Side-chain substitutions in a minibinder against ribonuclease P protein

The site on the ribonuclease P protein component from Microvirga posed a problem of mixed chemistry. Nonpolar side chains lay exposed on a helix and the neighboring strands, among many arginines and lysines. A binder had to cover such a surface while paying for the water it stripped from charged and polar groups.

Target sequence: MREPRADLTIGRLTKRPDFVAAASGRRFHTERMSVQARLRDHPDSDSSASGLRVGLTVTKRVGHATERNRIKRRLRAAIPMAAQDYAAIHADVVIIGRREILTADYDVLIDDLRRALRVVTKPKSAHLSDRTLPSSPPSQGERRGHSHA

Starting minibinder, 78 residues: DEEYYAQMEEMFDKVMEKMMKAGEGENEELEELYAQFMFFFYIMVDFDEDGEEEELSEEEDEKIFQELQKIYEKFMAQ

The two are predicted to dock like this:
Amino acid sequence: MREPRADLTIGRLTKRPDFVAAASGRRFHTERMSVQARLRDHPDSDSSASGLRVGLTVTKRVGHATERNRIKRRLRAAIPMAAQDYAAIHADVVIIGRREILTADYDVLIDDLRRALRVVTKPKSAHLSDRTLPSSPPSQGERRGHSHA
Amino acid sequence: DEEYYAQMEEMFDKVMEKMMKAGEGENEELEELYAQFMFFFYIMVDFDEDGEEEELSEEEDEKIFQELQKIYEKFMAQ
């Protein structure tokens, strides 16, 4: 019975310690962005924080402030479209935007974010159905020959 | 001449690939090194405006990059 309700406002993370804390959470990675999230088990008593809080960072490789701002603007536009079903989840989500965002289709950004949010906000009810642990490697795992970057 | 930012992004890619392959929480030392890496990584990225917008000098950038690279080497040696 989870209902994203009247409180559809997505909060913001703006402080470096909050970004660092999210690094211990679940992770999702694509060519355009990396997403990490930490579930907040204990509600913040002092902040008026809504459920979901999102923080944006951009690598400085882009080099120009206008390009970094464009990456952030594109992510900010995409976040509401992707995050509506997650707005009530008490999680701190960090998005690390990469240069590929500058040229990506908007629909691709929304899809990235939806997939990321599904992965990184999963409840910690990771139960002990670990019976599917990889007790034996399936086959020859993905052994790349000599590859170098 | 921001060659180190390009190297930083490449290190981040490899770190993330290794973390995704290792599975969450299965290697405590790897997770600790990851947290250390991300600490320095977040010094070098561009935050929203409410974060302190610090203009690192070229020398400060170099120093932080060197710390990041030291952690990266330990991380990849795992």

All structures and outcomes here were computational predictions, computed from models of the interface and not measured by experiment.

In the starting model, the binder's first helix ran past target Arg27, His29, Thr59 and Arg98. Its second helix set Tyr34, Phe41 and Tyr42 against a largely nonpolar patch, and the following loop brought Asp46 and Asp48 to a basic target helix.

The first design, p.Glu49Ile, ranked about level with the start. The loop glutamate had made no lasting contact, whereas isoleucine rested on target Thr14 and Phe19, and binder Asp48 gained contacts with target Arg12 and Lys72. The added contacts brought no evident advantage, and the substitution was set aside.

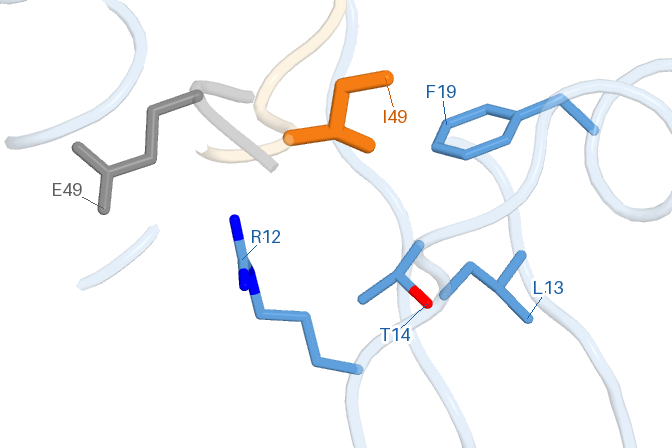
The p.Glu49Ile site, with the old side chain in gray, the new one in orange, and target Arg12, Leu13, Thr14 and Phe19 in blue. Each close-up shows one of several predicted models, with close polar atoms joined by dashes; the text counts only contacts that most of the models share.

In the second helix, p.Tyr34Phe + p.Phe41Tyr + p.Tyr42Gln was strongly disfavored by the calculation. Binder Tyr34 had hydrogen-bonded to target Gln36, Phe41 had leaned on target Ile96, and Tyr42 had nestled among target Phe19, Val20, Thr57, Val94 and Ile96. The variant could not be placed reliably. Exchanging a large ring for a polar amide in that nonpolar patch was a plausible cause, although the three changes were not separated.

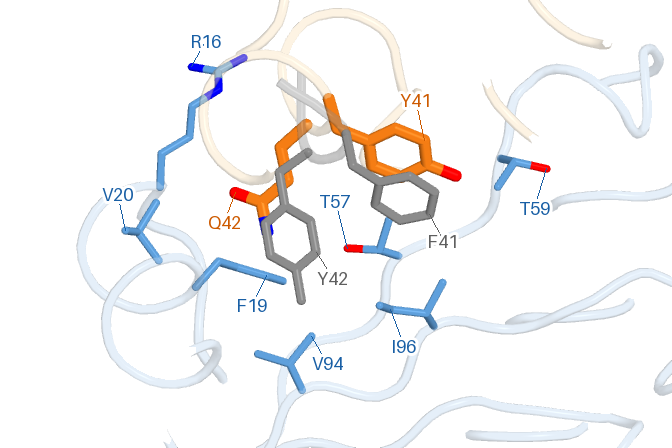
Binder p.Tyr42Gln and p.Phe41Tyr beside target Phe19, Val20, Thr57, Val94 and Ile96.

The combination p.Asp13Tyr + p.Tyr34Leu + p.Asp46Leu ranked lower than the start. It removed the salt bridge from first-helix Asp13 to target Arg98, the hydrogen-bonding ring of binder Tyr34, and the carboxylate with which Asp46 had paired with target Arg68 and Lys72. No dependable arrangement of the complex emerged, so lost charge pairing could only be suspected.

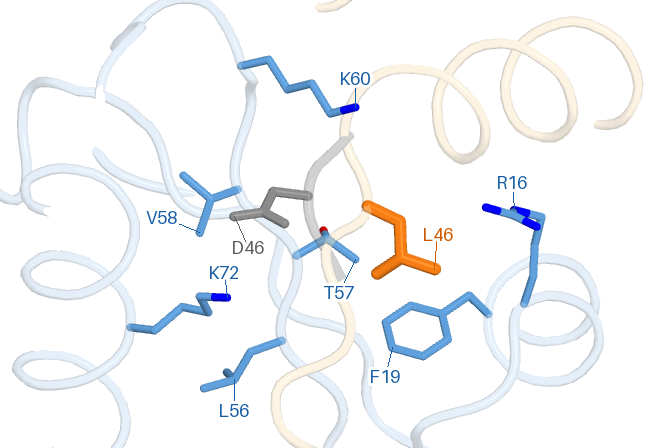
Binder p.Asp46Leu, overlaid on the earlier design's pose, near target Thr57, Val58, Lys60 and Lys72.

Next, p.Glu9Tyr + p.Asp46Phe + p.Asp48Trp was computed to be unfavorable. Glu9, in the binder's first helix, had touched target Thr59, while the loop aspartates had formed salt bridges with target Arg68, Lys72 and Arg76. Bulky neutral rings were probably poor replacements for acids beside this basic helix, but the variant's position was too uncertain to assign new contacts.

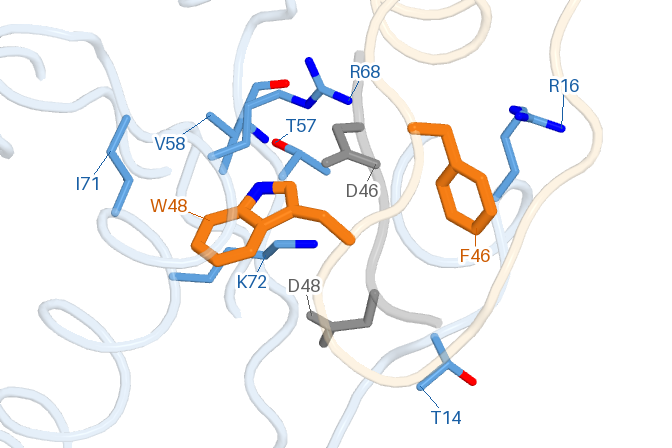
Binder p.Asp46Phe and p.Asp48Trp, overlaid on the earlier design's pose, with target Val58, Arg68, Ile71 and Lys72.

With p.Ile43Leu, the ranking hardly moved. This second-helix isoleucine had only grazed target Arg16. Leucine lay more fully against it, and binder Asp48 came into contact with target Lys72. The two isomers seemed to serve equally at the edge of the interface, so the start remained the best design so far.

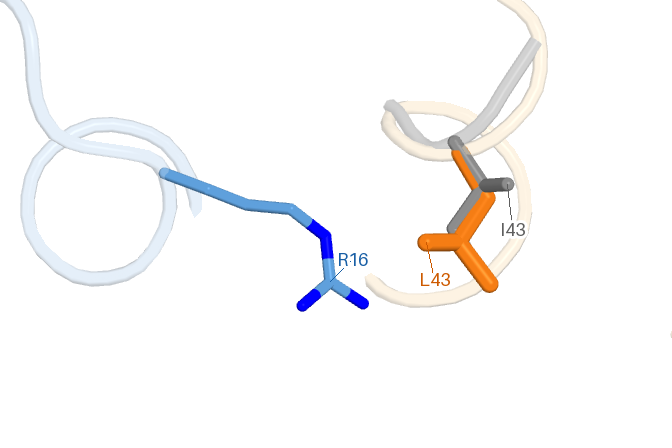
Binder p.Ile43Leu next to target Arg16.

The design p.Glu31Phe + p.Phe39Met + p.Val45Ile was disfavored by the calculation. In the binder's second helix, Glu31 had paired with target Arg27 and Phe39 had covered target Val20, while loop residue Val45 had lain along the target strand from Thr57 to Thr59. The new complex had no trustworthy geometry. A lost salt bridge, a lost ring or crowding at the strand might each have contributed.

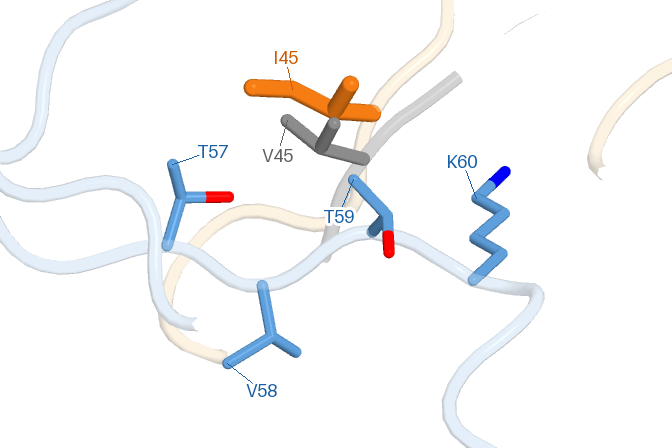
Binder p.Val45Ile alongside target Thr57, Val58, Thr59 and Lys60.

A design carrying p.Tyr42Phe + p.Met44Tyr + p.Val45Trp ranked lower. Binder position 42 kept its ring but lost its hydroxyl, and aromatics replaced both Val45 and Met44, which had merely brushed target Lys60 from the end of the second helix. Tryptophan may have been too large to lie beside the target strand, though without a reliable model this remained a guess.

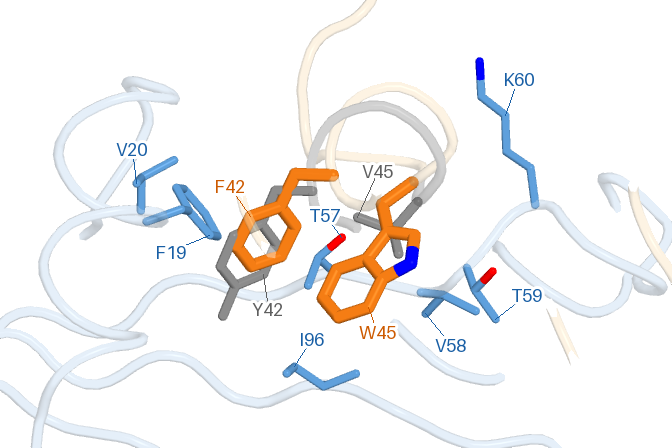
Binder p.Tyr42Phe and p.Val45Trp with target Phe19, Val20, Thr57, Thr59 and Ile96.

The binder substitution p.Gln36Glu was computed to be roughly neutral. Neither side chain at this second-helix position held on to the target. Elsewhere, binder Met20 reached target His29 and Tyr42 hydrogen-bonded to the target's own Gln36, while binder Met19 and Val45 left target Arg27 and Val58, respectively. An extra negative charge without a partner apparently offered little, and it was not kept.

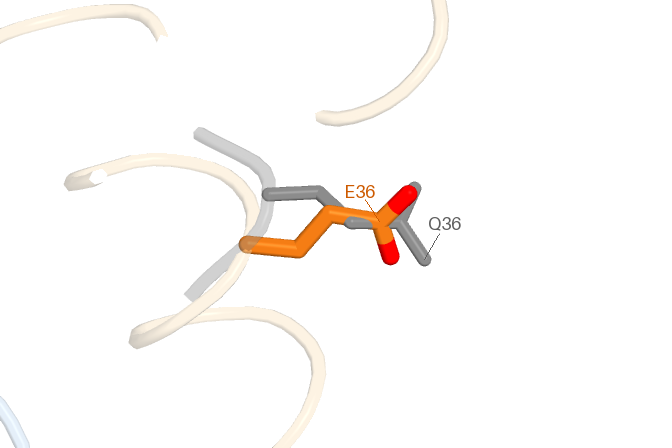
Binder p.Gln36Glu, with no target residue near enough to be drawn.

In the loop, p.Val45Ser + p.Phe47Ser + p.Glu49Ile was favored by the calculation. Ser45 only skimmed the strand that valine had rested on. Phe47 had contacted target Arg16, Phe19 and Thr57; now Ser47 hydrogen-bonded to that threonine, and Ile49 took over the arginine and phenylalanine. Target Lys72 gained a salt bridge with binder Asp48 and a backbone hydrogen bond with Asp46, although binder Tyr42 lost its backbone hydrogen bond with target Arg16.

Since p.Glu49Ile alone had changed little, the gain appeared to need one or both serines, perhaps together with the isoleucine. Smaller side chains may have let the acidic loop settle closer to its partners. All three substitutions were carried forward in the best design so far.

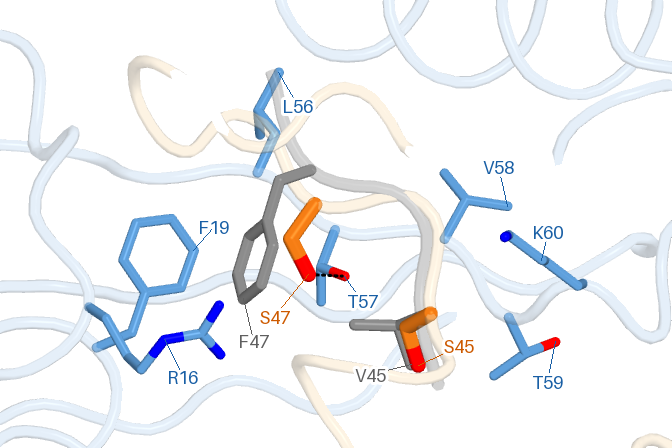
Binder p.Phe47Ser and p.Val45Ser beside target Arg16, Phe19, Thr57, Val58 and Thr59.

On that background, p.Glu24Ala + p.Tyr34His + p.Ile43Val ranked about the same and was not retained. Binder Glu24, in the loop between the helices, had by then been touching target Lys124, a contact that alanine lacked. His34 stayed against target Ala23 but gave up target Arg27 and Gln36, and Val43 still met target Arg16. The hydrogen bond of binder Tyr34 therefore seemed dispensable in this setting.

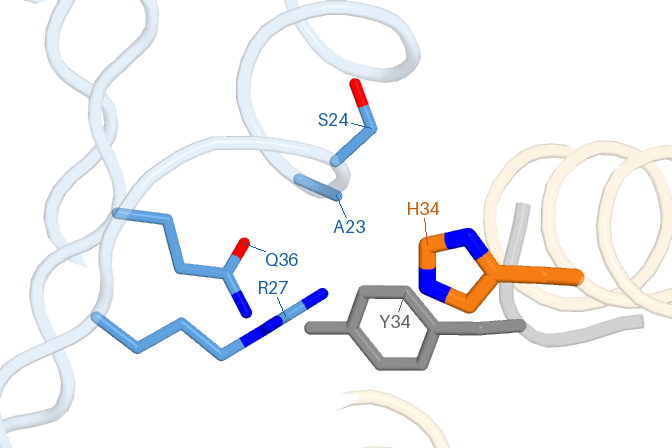
Binder p.Tyr34His with target Ala23, Ser24, Arg27 and Gln36.

The substitution p.Glu24Gln was neither favored nor disfavored by the calculation. In place of the contact with target Lys124, glutamine hydrogen-bonded to target Arg27 and the backbone of target Ser24 and Gly25, while binder Phe41 slipped off target Thr59. Such bonds from a loop may have done little more than replace bonds to water. Glutamate stayed.

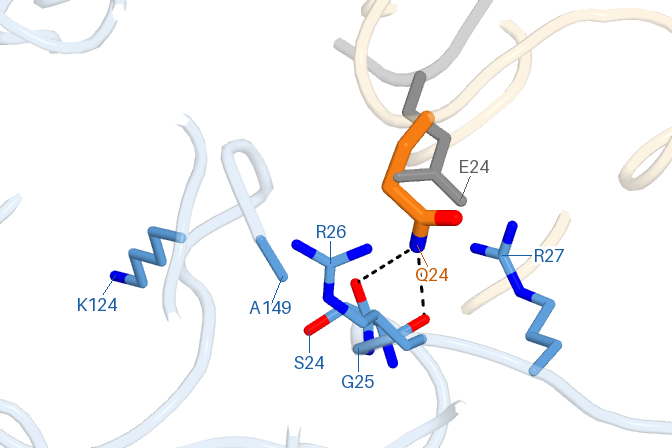
Binder p.Glu24Gln among target Ser24, Gly25, Arg26, Arg27 and Lys124.

In the first helix, p.Met20Leu ranked higher. Methionine had had no persistent partner, whereas leucine lay against target Arg27, and binder Tyr34 added close contact with target Gln36. The branched, less flexible leucine probably gave the aliphatic part of the arginine a better-defined surface to rest on. This became the best design so far.

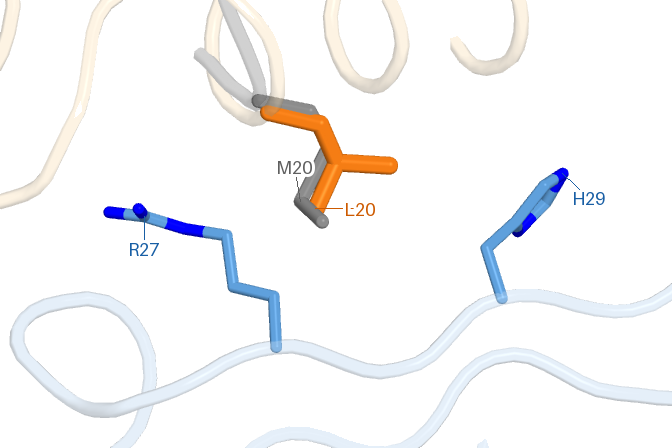
Binder p.Met20Leu near target Arg27 and His29.

After p.Glu55Met, the ranking showed no appreciable change. The loop glutamate had formed a salt bridge with target Arg68, and methionine found no regular contact. That bridge appeared to be worth little, possibly because it was exposed to solvent or because binder Asp46 could serve the same arginine. The substitution was dropped.

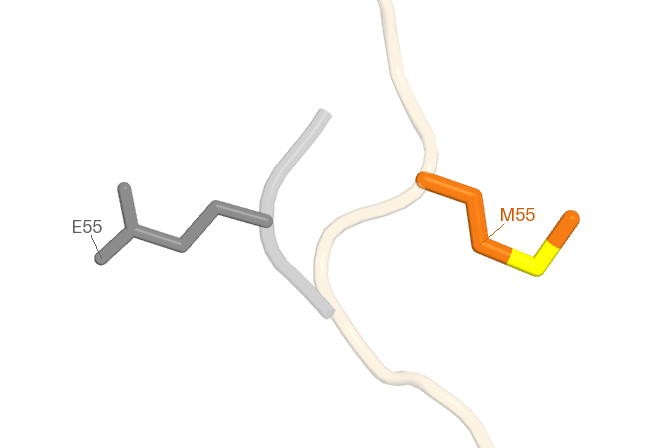
Binder p.Glu55Met, with the old binder overlaid on the new pose and no target residue near enough to be drawn.

Nearby in the loop, p.Glu52Gln was computed to be favorable. A salt bridge with target Arg16 became a hydrogen bond from the neutral amide to the same residue, an exchange that did not by itself explain the gain. Glutamine might have cost less to desolvate, or eased repulsion within a very acidic loop. It joined the best design so far.

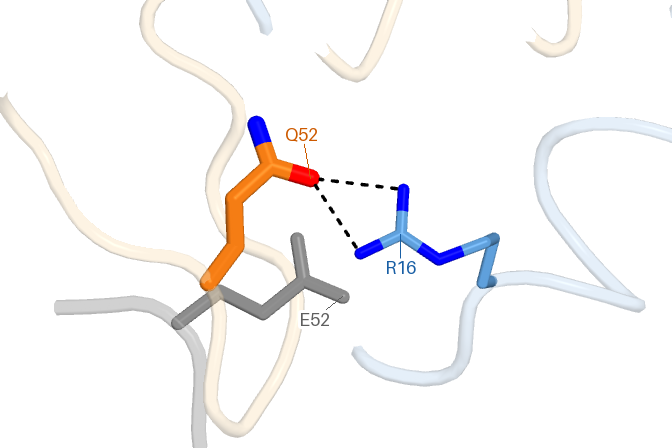
Binder p.Glu52Gln facing target Arg16.

The design p.Ala6Val + p.Met16Thr + p.Tyr42Leu was disfavored. In the binder's first helix, Val6 kept alanine's contact with target Arg61, while Thr16 retained target His29 but fell short of Arg27. Leu42 still touched target Phe19, Val20 and Thr57, but lacked tyrosine's reach to target Val94 and its hydrogen bond to target Gln36. Shortening either binder residue 16 or 42 could have accounted for the result.

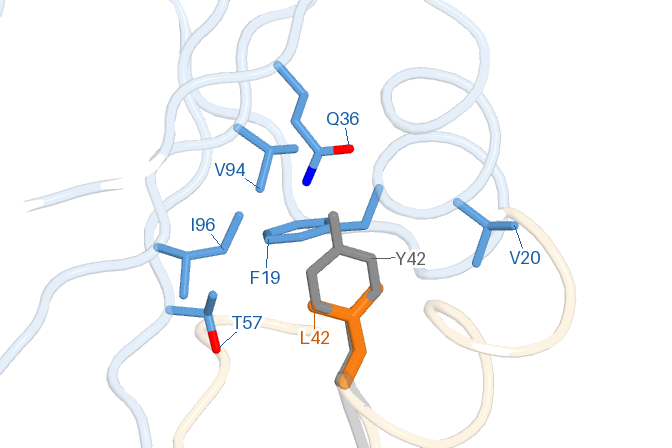
Binder p.Tyr42Leu among target Phe19, Val20, Gln36, Thr57, Val94 and Ile96.

The single substitution p.Asp50Ser ranked lower. In the best design so far, this loop aspartate had lain against target Thr14, hydrogen-bonded to it, and formed a salt bridge with target Lys15. Serine preserved the hydrogen bonding, including that between the backbones, but lost the close packing and the salt bridge. Hydrogen bonds alone were apparently insufficient here, suggesting that the carboxylate mattered.

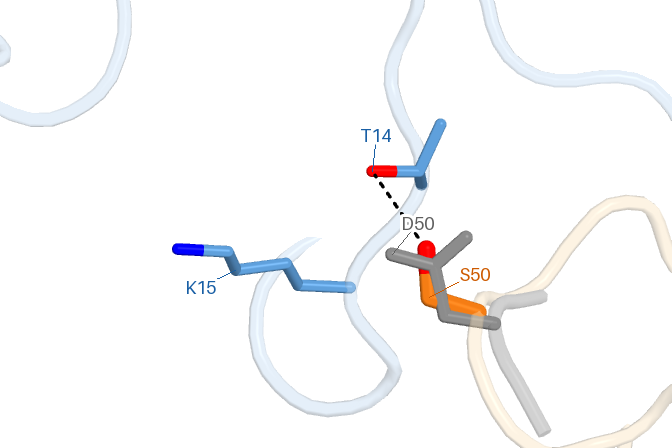
Binder p.Asp50Ser beside target Thr14 and Lys15.

Back in the first helix, p.Asp13Ile came out about even. Isoleucine leaned on target Arg98 where aspartate had made a salt bridge, so nonpolar contact may have compensated for the charge pair. The result hinted that losing this acid had not been the main trouble in the earlier design containing p.Asp13Tyr. Aspartate was kept.

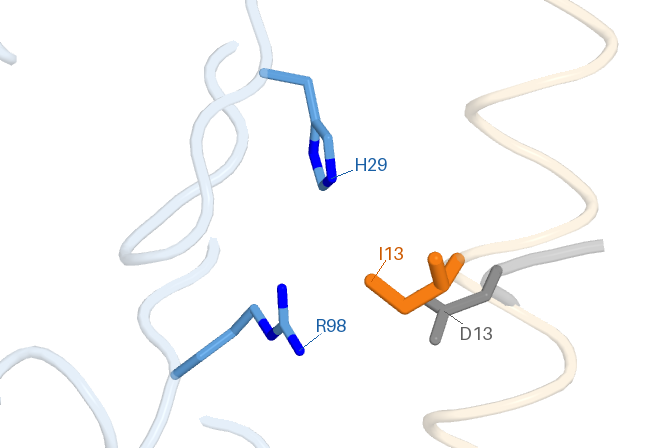
Binder p.Asp13Ile with target His29 and Arg98.

The set p.Leu20Glu + p.Met38Lys + p.Ile43Val was computed to be highly unfavorable. Binder Leu20 had covered target Arg27 and His29, and second-helix Met38 had covered target Ala23. Neither charged replacement held a contact, and the binder adopted a different pose, with Val43 against target Arg16, Phe19 and Val20. Valine had been tolerated there in an earlier combination, so suspicion fell on the charges at formerly nonpolar contacts, without singling out either.

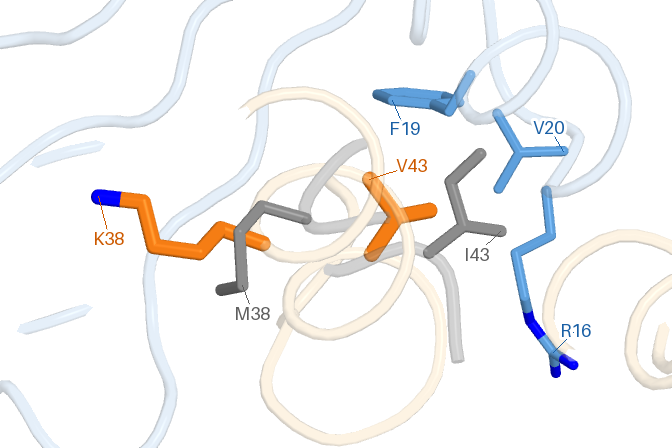
Binder p.Ile43Val and p.Met38Lys, with the old binder overlaid on the new pose, near target Arg16, Phe19 and Val20.

The best design overall carried p.Met20Leu + p.Val45Ser + p.Phe47Ser + p.Glu49Ile + p.Glu52Gln. It ranked far higher than the start, and its interface was predicted with confidence.

Final sequence: DEEYYAQMEEMFDKVMEKMLKAGEGENEELEELYAQFMFFFYIMSDSDIDGQEEELSEEEDEKIFQELQKIYEKFMAQ

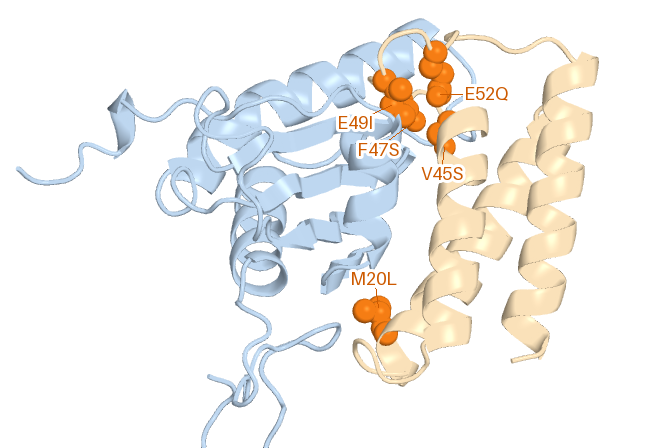
The whole final complex, with the target in pale blue, the binder in pale orange, and side chains that differ from the start as orange spheres.

Taken together, the predictions favored a binder with a nonpolar center and well-placed acids around it. At the center, binder Tyr42 covered target Phe19, Val20, Thr57 and Val94 and hydrogen-bonded to target Gln36, supported by binder Phe12, Met38, Phe39 and Phe41. Binder Met16 and Leu20 offered nonpolar surface to target Arg27 and His29. Of these positions, only 20 was tested alone.

In the binder's loop, the predictions favored aspartates at 46, 48 and 50, which paired their backbones with target Val58, Leu56 and Thr14, respectively, and their charges with the surrounding target Arg12, Lys15, Arg68, Lys72 and Arg76. Around them, the preferred pattern was small polar serines at 45 and 47 together with isoleucine at 49, and a neutral amide at 52. Binder positions 13, 24, 36, 43 and 55 each tolerated a single substitution, so not every salt bridge mattered to predicted binding. The changes to avoid, judged mostly from combined substitutions, were removing those loop aspartates, replacing Tyr42, enlarging residue 45, and placing charges at the nonpolar contacts made by residues 20 and 38.